Substitutions in a minibinder against a type II methyltransferase

An asparagine, small, polar and able both to give and to accept hydrogen bonds, sat between a tyrosine and an isoleucine in a surface loop of our target, a type II methyltransferase. That loop and the helices and strands around it formed the site for an 88-residue minibinder. The structures and binding effects that follow may look believable, but all were computed and none was measured.

The target had this sequence: MKTIITLSKAQRREIPERFRRDDNRFSETLVEHFLEEYTRKGDIVLDIFAGLGTTLFVAEDMERIPYGIEYDEQRCNYIKENLEHKENILHGDALKLFEYNIPKCDFCLTSPPYMPKDDIENPFTAYSTQGSYKQYLQDYGKIYKQVKQIMKPGTTIVVEVSNLKNHGEVTTLAWDVSKEISKVLHFEGEIVIKWENVNTETNDGIYGYGYDHSYCLVFRNK

The binder began as: MKEKLKNAKVVSAGYSPISEELQESIKNLKGKSSLEDLVKVLEEHPELSFLVFILEKDGELYRVQVTRIKDKDKDKDKYKIEVEKLEL

Here is the predicted structure of the unmutated complex.
């Protein structure tokens, strides 16, 4: 696989009005690319931060078997209403991954909820509880220690993430997350995603973090 | 390992929207079980292809997956048991 790849952000799946104001969906083309590269038909694909279900729907369309966790009940219910494997999407907490009926998986691909370093709301509870950036990073270790044991040996885990820039302040999110997960999984490296046809004039400063590019952090369960 | 996990404490079982019948079957394990008891829970629920349990024995945690395997040549399904010690 090339270290730098160009993909489209275009979304093909329509979503209900109630979700459009907060539409931060994972890229369908990114999911297609990684599933083609790392999986075969019949493989079990896991997304522990399912959101509105992009990974699960694309996996299902490609004849893979999706499993997912989503903390927000409304988003989880949307996925259940539209996923053929509706029993495989669980309303749950990624910190309690062992508590769910999830089989050993062949591939894991997710875009976790982001946290700017100054934020005080916990992304892992859909921002319903207080948190800190330090605790957020520590929780990655707890979560991915469980992912390691749910994934089959020798399989790949991918985390799509970017750095953040708000009001001139950079949160080195991608680098910090890669460091935390590397404590429990073998870090293969990052793949840089260049997004096609994006307008960069709306970004803060000279950097298009999460707008014109993203990182896919690639780990292996050795 | 089958012998080692006799009377292991069932700490949790697969959790998602599950039927009242499955919840009752899991509750009847009463916190102590053999691997054979776990297979029986899956046997009693033909709508499920597998179940995952977390067991505790002697201060250690184990992930146990029981999987139904269809056998075309036989009257009864077979069951596969996979046990992995957890490192938390």
């Amino acid at each position: 696989m090339k270290t730098i790849i160009t993909l489209s952000k275009a979304q093909r799946r329509e979503i209900p009005e109630r979700f459009r104001r907060d539409d931060n969906r994972f890229s369908e083309t990114l999911v297609e690319h990684f599933l083609e590269e790392y999986t075969r038909k019949g493989d079990i694909v896991l997304d522990i931060f399912a959101g509105l279900g992009t990974t699960l729907f694309v996996a299902e369309d490609m004849e893979r078997i999706p499993y997912g966790i989503e903390y927000d009940e409304q988003r989880c219910n949307y996925i259940k209403e539209n996923l053929e494997h509706k029993e495989n999407i669980l309303h749950g907490d990624a910190l309690k991954l062992f508590e769910y009926n999830i089989p050993k998986c062949d591939f894991c691909l997710t875009s976790p909820p982001y946290m700017p370093k100054d934020d005080i709301e916990n992304p892992f509870t859909a921002y319903s509880t207080q948190g800190s950036y330090k605790q957020y990073l520590q929780d990655y270790g707890k979560i991915y220690k469980q992912v390691k044991q749910i994934m089959k040996p020798g399989t790949t885990i991918v985390v799509e993430v970017s750095n953040l820039k708000n009001h001139g302040e950079v949160t080195t999110l991608a680098w910090d997350v890669s460091k935390e997960i590397s404590k429990v999984l073998h870090f293969e490296g990052e793949i840089v995603i260049k997004w096609e046809n994006v307008n960069t004039e709306t970004n803060d400063g000279i950097y298009g973090y999460g707008y014109d590019h993203s990182y896919c952090l690639v780990f292996r369960n050795k | 390992m089958k012998e080692k996990l006799k009377n292991a404490k069932v700490v949790s079982a697969g959790y998602s929207p599950i039927s009242e019948e499955l919840q009752e079957s899991i509750k009847n394990l009463k916190g102590k079980s053999s691997l054979e008891d776990l297979v029986k829970v899956l046997e009693e629920h033909p709508e499920l292809s597998f179940l995952v349990f977390i067991l505790e024995k002697d201060g250690e945690l184990y992930r146990v997956q029981v999987t139904r395997i269809k056998d075309k040549d036989k009257d009864k399904d077979k069951y596969k048991i996979e046990v992995e010690k957890l490192e938390l």

This starting design had no reliable placement on the target. It served as the first reference, meaning the best design so far, from which each mutant was made and against which it was judged.

1. We began with Leu61Lys, in the binder's third strand, where the leucine had no contacts we could assign. Predicted binding was essentially unchanged. Trading a hydrophobic side chain for a charged one left the binder's position just as uncertain, and the leucine stayed.

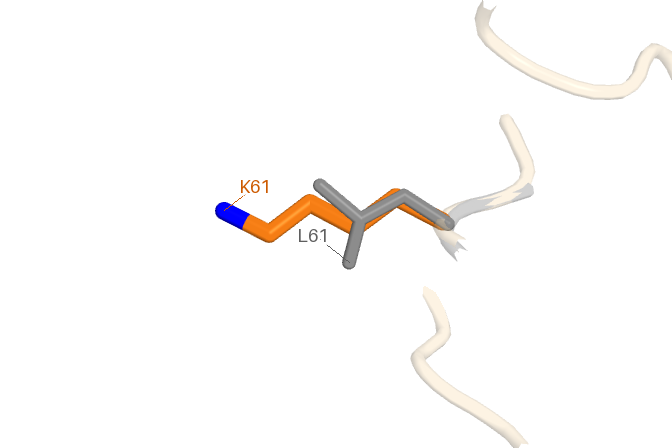
Leu61Lys, with the old side chain in gray and the new in orange; target residues, blue in these close-ups, were too distant to draw here. Only one of the repeated predictions is pictured each time, with dashes for its possible hydrogen bonds; the text counts only contacts that most of the models share.

2. Pro17Gly/Glu84Gln altered a loop and the fourth strand, again with no known contacts to lose. The predicted effect was positive, and this mutant became the reference. The binder now had a defined position: Gly17 grazed target Glu87, while Gln84 lay against target Gln149 and hydrogen-bonded to its backbone and to target Lys104. The amide may have suited those partners, or glycine may have freed the loop, but neither substitution was tested alone.

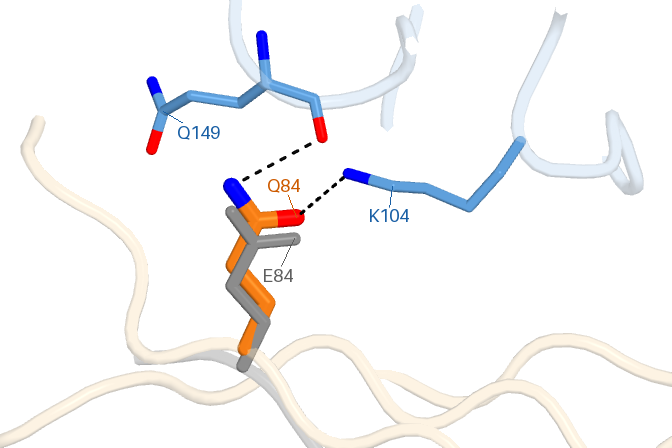
Glu84Gln, with target Lys104 and Gln149.

3. Gln65Lys replaced a third-strand glutamine that rested on target Pro103 and hydrogen-bonded to the backbone of Lys104. The mutant was predicted to bind far more weakly. It could no longer be placed reliably, perhaps because lysine lacked the amide and brought a positive charge toward target Lys104. Gln65 was retained.

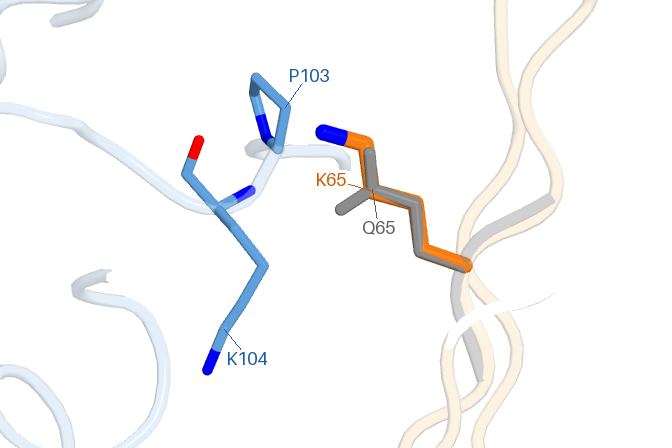
Gln65Lys laid onto the reference's pose, with target Pro103 and Lys104.

4. Next came Arg63His/Glu87Leu. The binder's Arg63, in the third strand, hydrogen-bonded to the backbone of target Ile102 and leaned on Lys104; the binder's own Glu87, in a loop, bonded through its backbone to target Gln149. This was a poorer predicted binder and was set aside. No dependable interface remained. Histidine may have been too short to stand in for arginine, though the leucine could also have contributed.

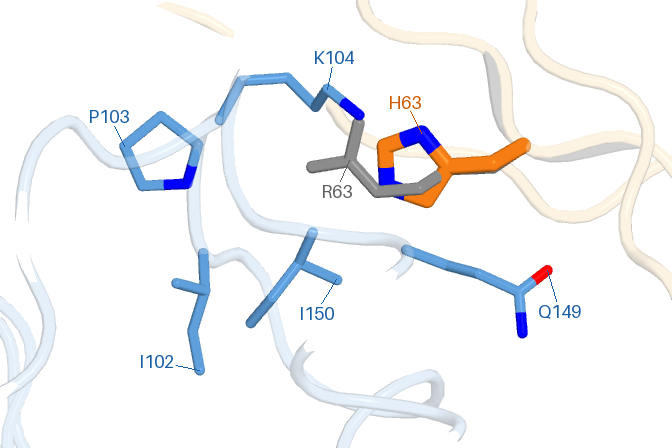
Arg63His laid onto the reference's pose, with target Ile102, Pro103, Lys104, Gln149 and Ile150.

5. Val52Ala shortened a second-strand residue whose backbone hydrogen-bonded to target Asn101. The predicted effect was strongly negative, so valine stayed. The binder lost its defined position, although alanine could in principle have made the same bond. Valine favors strand geometry, and it probably helped hold that backbone in place.

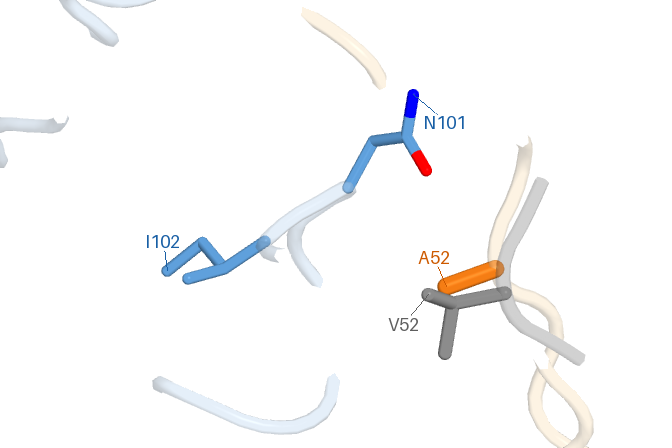
Val52Ala, with target Asn101 and Ile102.

6. Gly17His/Phe50Thr changed the loop glycine that brushed target Glu87 and a second-strand phenylalanine nestled against target Tyr67, Asn101, Ile102 and Pro103. The pair was predicted to bind much more weakly and was dropped. No new contacts could be trusted. Threonine probably could not cover the surface the ring had covered, but losing glycine's flexibility may have mattered too.

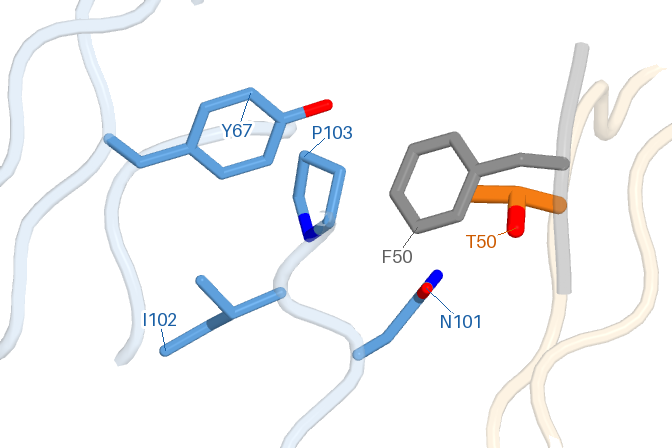
Phe50Thr, with target Tyr67, Asn101, Ile102 and Pro103.

7. Phe50Ile/Glu87Tyr replaced that same ring, along with the binder glutamate whose backbone bonded to target Gln149. The result was a far poorer predicted binder, and the reference stood. Again there was no settled placement. This suggested that position 50 needed a flat ring more than hydrophobicity alone, although the accompanying tyrosine clouded that reading.

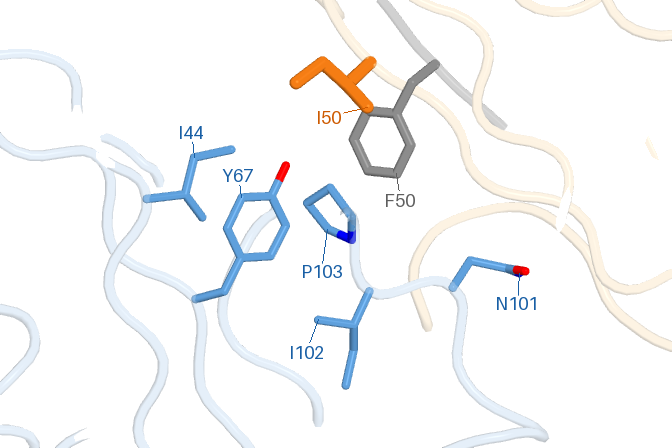
Phe50Ile, with target Ile44, Tyr67, Asn101, Ile102 and Pro103.

8. Ile54Thr put a hydroxyl on the second strand, where isoleucine just reached target Phe98. It made no real difference to predicted binding. Threonine kept the same glancing contact, so this side chain seemed to contribute little to the interface. The reference kept its isoleucine.

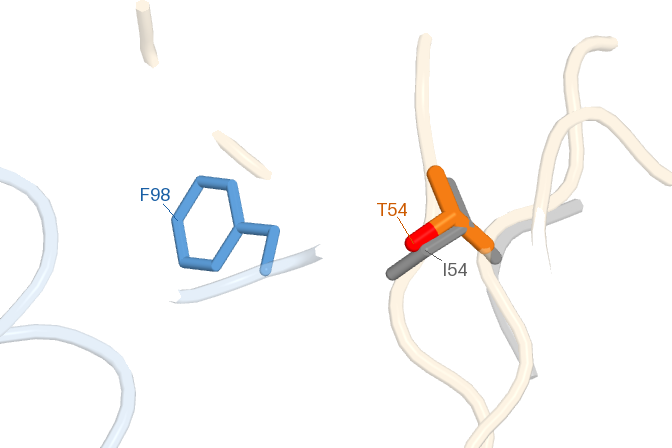
Ile54Thr, with target Phe98.

9. Ser16Asn enlarged a loop residue that skimmed target Leu90. The predicted effect was neutral, and the substitution was not carried forward. Asparagine sat more fully against Leu90, but a polar amide presumably gained little from a hydrocarbon neighbor.

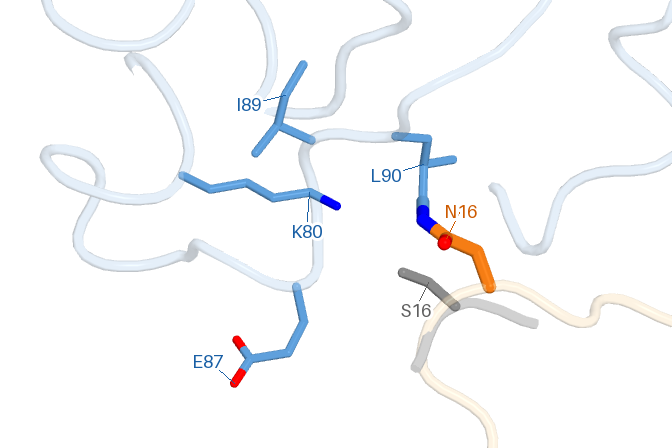
Ser16Asn, with target Lys80, Glu87, Ile89 and Leu90.

10. Leu51His changed a second-strand leucine in faint contact with target Asn101. This mutant was predicted to bind more tightly and took over as the reference. The histidine now rested against Asn101, and its flat, polar ring was plausibly a better companion for the amide than leucine had been.

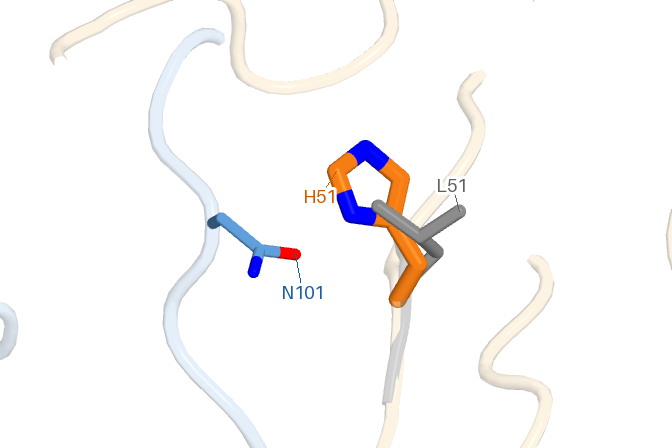
Leu51His, with target Asn101.

11. Tyr15Glu placed an acid in the binder loop, where tyrosine lightly touched target Glu99. It gave a better predicted binder, our new reference. The contact with Glu99 remained marginal and did not explain the gain, particularly as both side chains were now acidic.

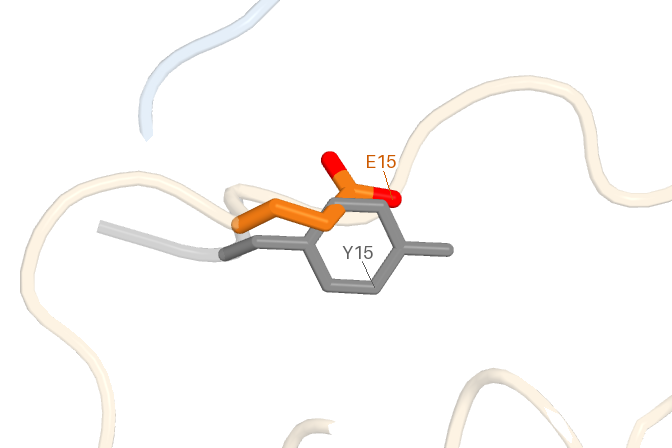
Tyr15Glu, with no target residue near enough to be drawn.

12. Val52Ala/Leu88Phe changed the valine whose backbone bonded to target Asn101, together with the binder's terminal leucine, which lay on target Phe98 and bonded through its backbone to target Lys145. The predicted effect was sharply negative, and neither substitution was kept. The binder's placement became uncertain. Val52Ala had done as much by itself, so we learned only that phenylalanine did not rescue it.

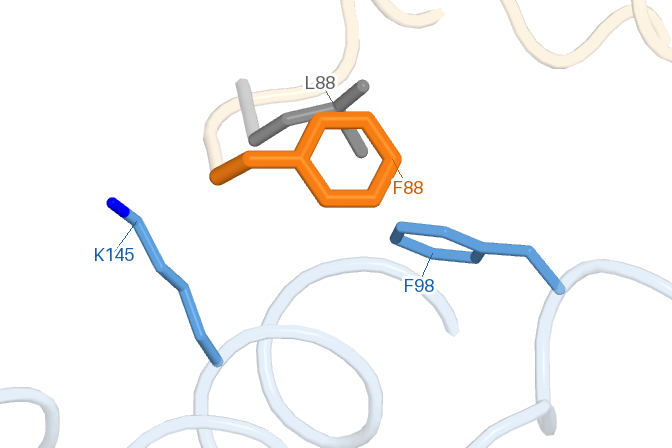
Leu88Phe, with target Phe98 and Lys145.

13. Val41Phe/Phe50His involved a second-helix valine with no consistent target contact and the ring then resting on target Tyr67, Asn101 and Pro103. The pair was predicted to bind more tightly, and both substitutions entered the reference. His50 preserved that packing and added hydrogen bonds to the side chain and backbone of Asn101, while Phe41 found no lasting partner. A ring that could also hydrogen-bond was the likelier explanation, though an effect of Phe41 on the fold could not be excluded.

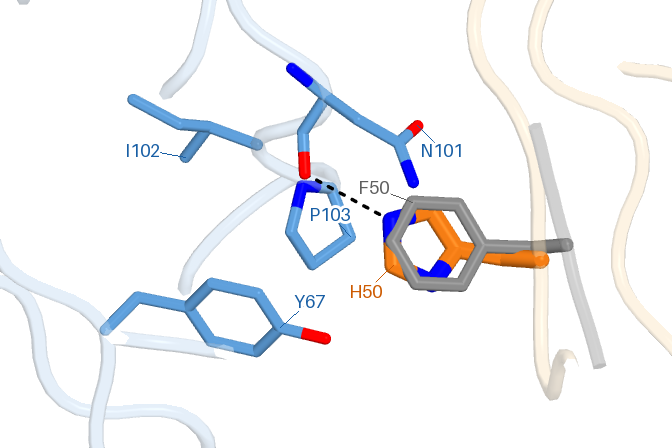
Phe50His, with target Tyr67, Asn101, Ile102 and Pro103.

14. Ser16Ile/Gln65Trp replaced the loop serine, by now against target Tyr100, and the glutamine that met target Pro103 and the Lys104 backbone. This was a much poorer predicted binder and was discarded. Ile16 still touched Tyr100, and Trp65 spread over target Asn101, Ile102 and Pro103 without the bond to Lys104. Binder Val52 gained packing on Asn101, and binder Arg63 bonded to the backbones of target Phe98 and Tyr100. However, binder His50 lost its contact with Tyr67 and its hydrogen bonds to Asn101. The bulky tryptophan may have shifted the interface at the cost of more valuable contacts, but isoleucine's share was unknown.

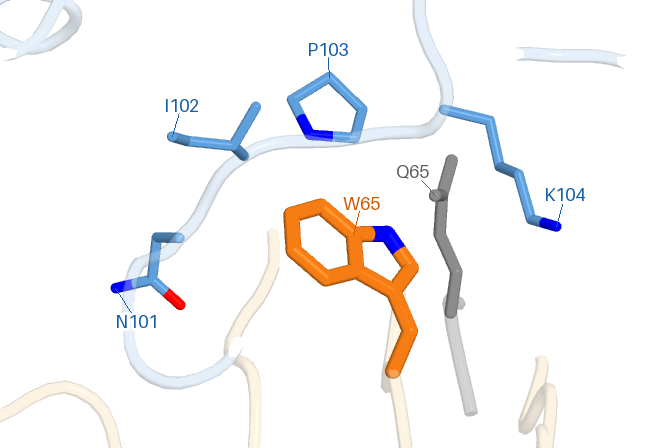
Gln65Trp, with target Asn101, Ile102, Pro103 and Lys104.

15. Ile18His/Lys30Met altered a first-helix residue and a loop residue, neither in regular contact with the target. The predicted effect was positive, and both were kept. His18 settled against target Glu87, while Met30 still had no consistent partner. Nearby, binder Ser16 left target Tyr100, and binder Glu15 lay against that ring and formed backbone-to-backbone hydrogen bonds with target Glu99 and Asn101. Histidine may have helped reseat the loop, although the two substitutions were never separated.

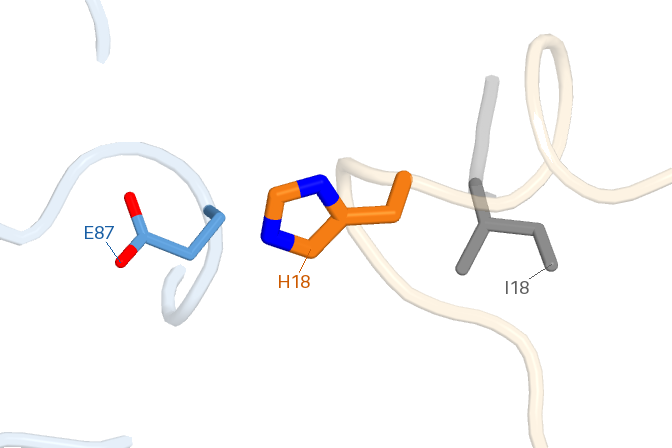
Ile18His, with the earlier binder laid onto the mutant's pose beside target Glu87.

That last mutant was the best design overall: MKEKLKNAKVVSAGESGHSEELQESIKNLMGKSSLEDLVKFLEEHPELSHHVFILEKDGELYRVQVTRIKDKDKDKDKYKIEVQKLEL

It carried Tyr15Glu/Pro17Gly/Ile18His/Lys30Met/Val41Phe/Phe50His/Leu51His/Glu84Gln, had a confidently modelled interface, and was predicted to bind far more tightly than the starting design.

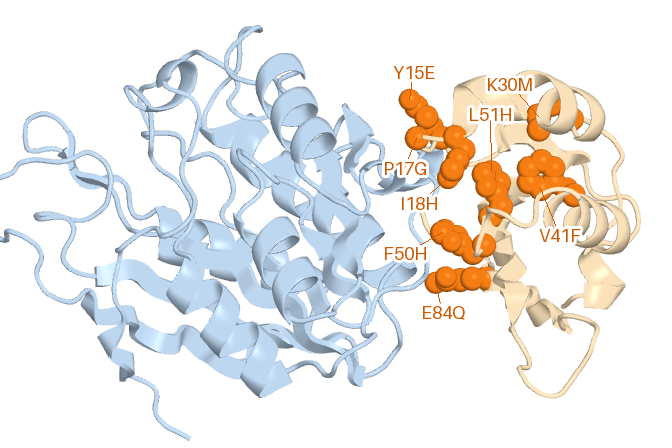
The whole final complex, with the target in pale blue, the binder in pale orange and the side chains that differ from the start as orange spheres.

So what did this target want from a binder? The predictions favored polar partners fitted closely to its loop around Asn101. On the binder, that meant a hydrogen-bonding ring at position 50, histidine over leucine at 51, and a strand-favoring valine at 52, with the backbone of Glu15 also engaging that asparagine. Further along the target loop, they favored the long reach of binder Arg63 and the amides of Gln65 and Gln84. At the edges, binder Gly17 and His18 met target Glu87, while hydrophobic Leu86 and Leu88 covered target Phe98. Among these preferences, only those at 15, 51, 52 and 65 rested on single substitutions.

The predictions argued against alanine at 52 and lysine at 65 and, less certainly because they came in pairs, against tryptophan at 65, histidine at 63 and branched side chains in place of the ring at 50. Extra contact alone did not improve predicted binding; the favored designs combined packing with hydrogen bonds to the target's loop.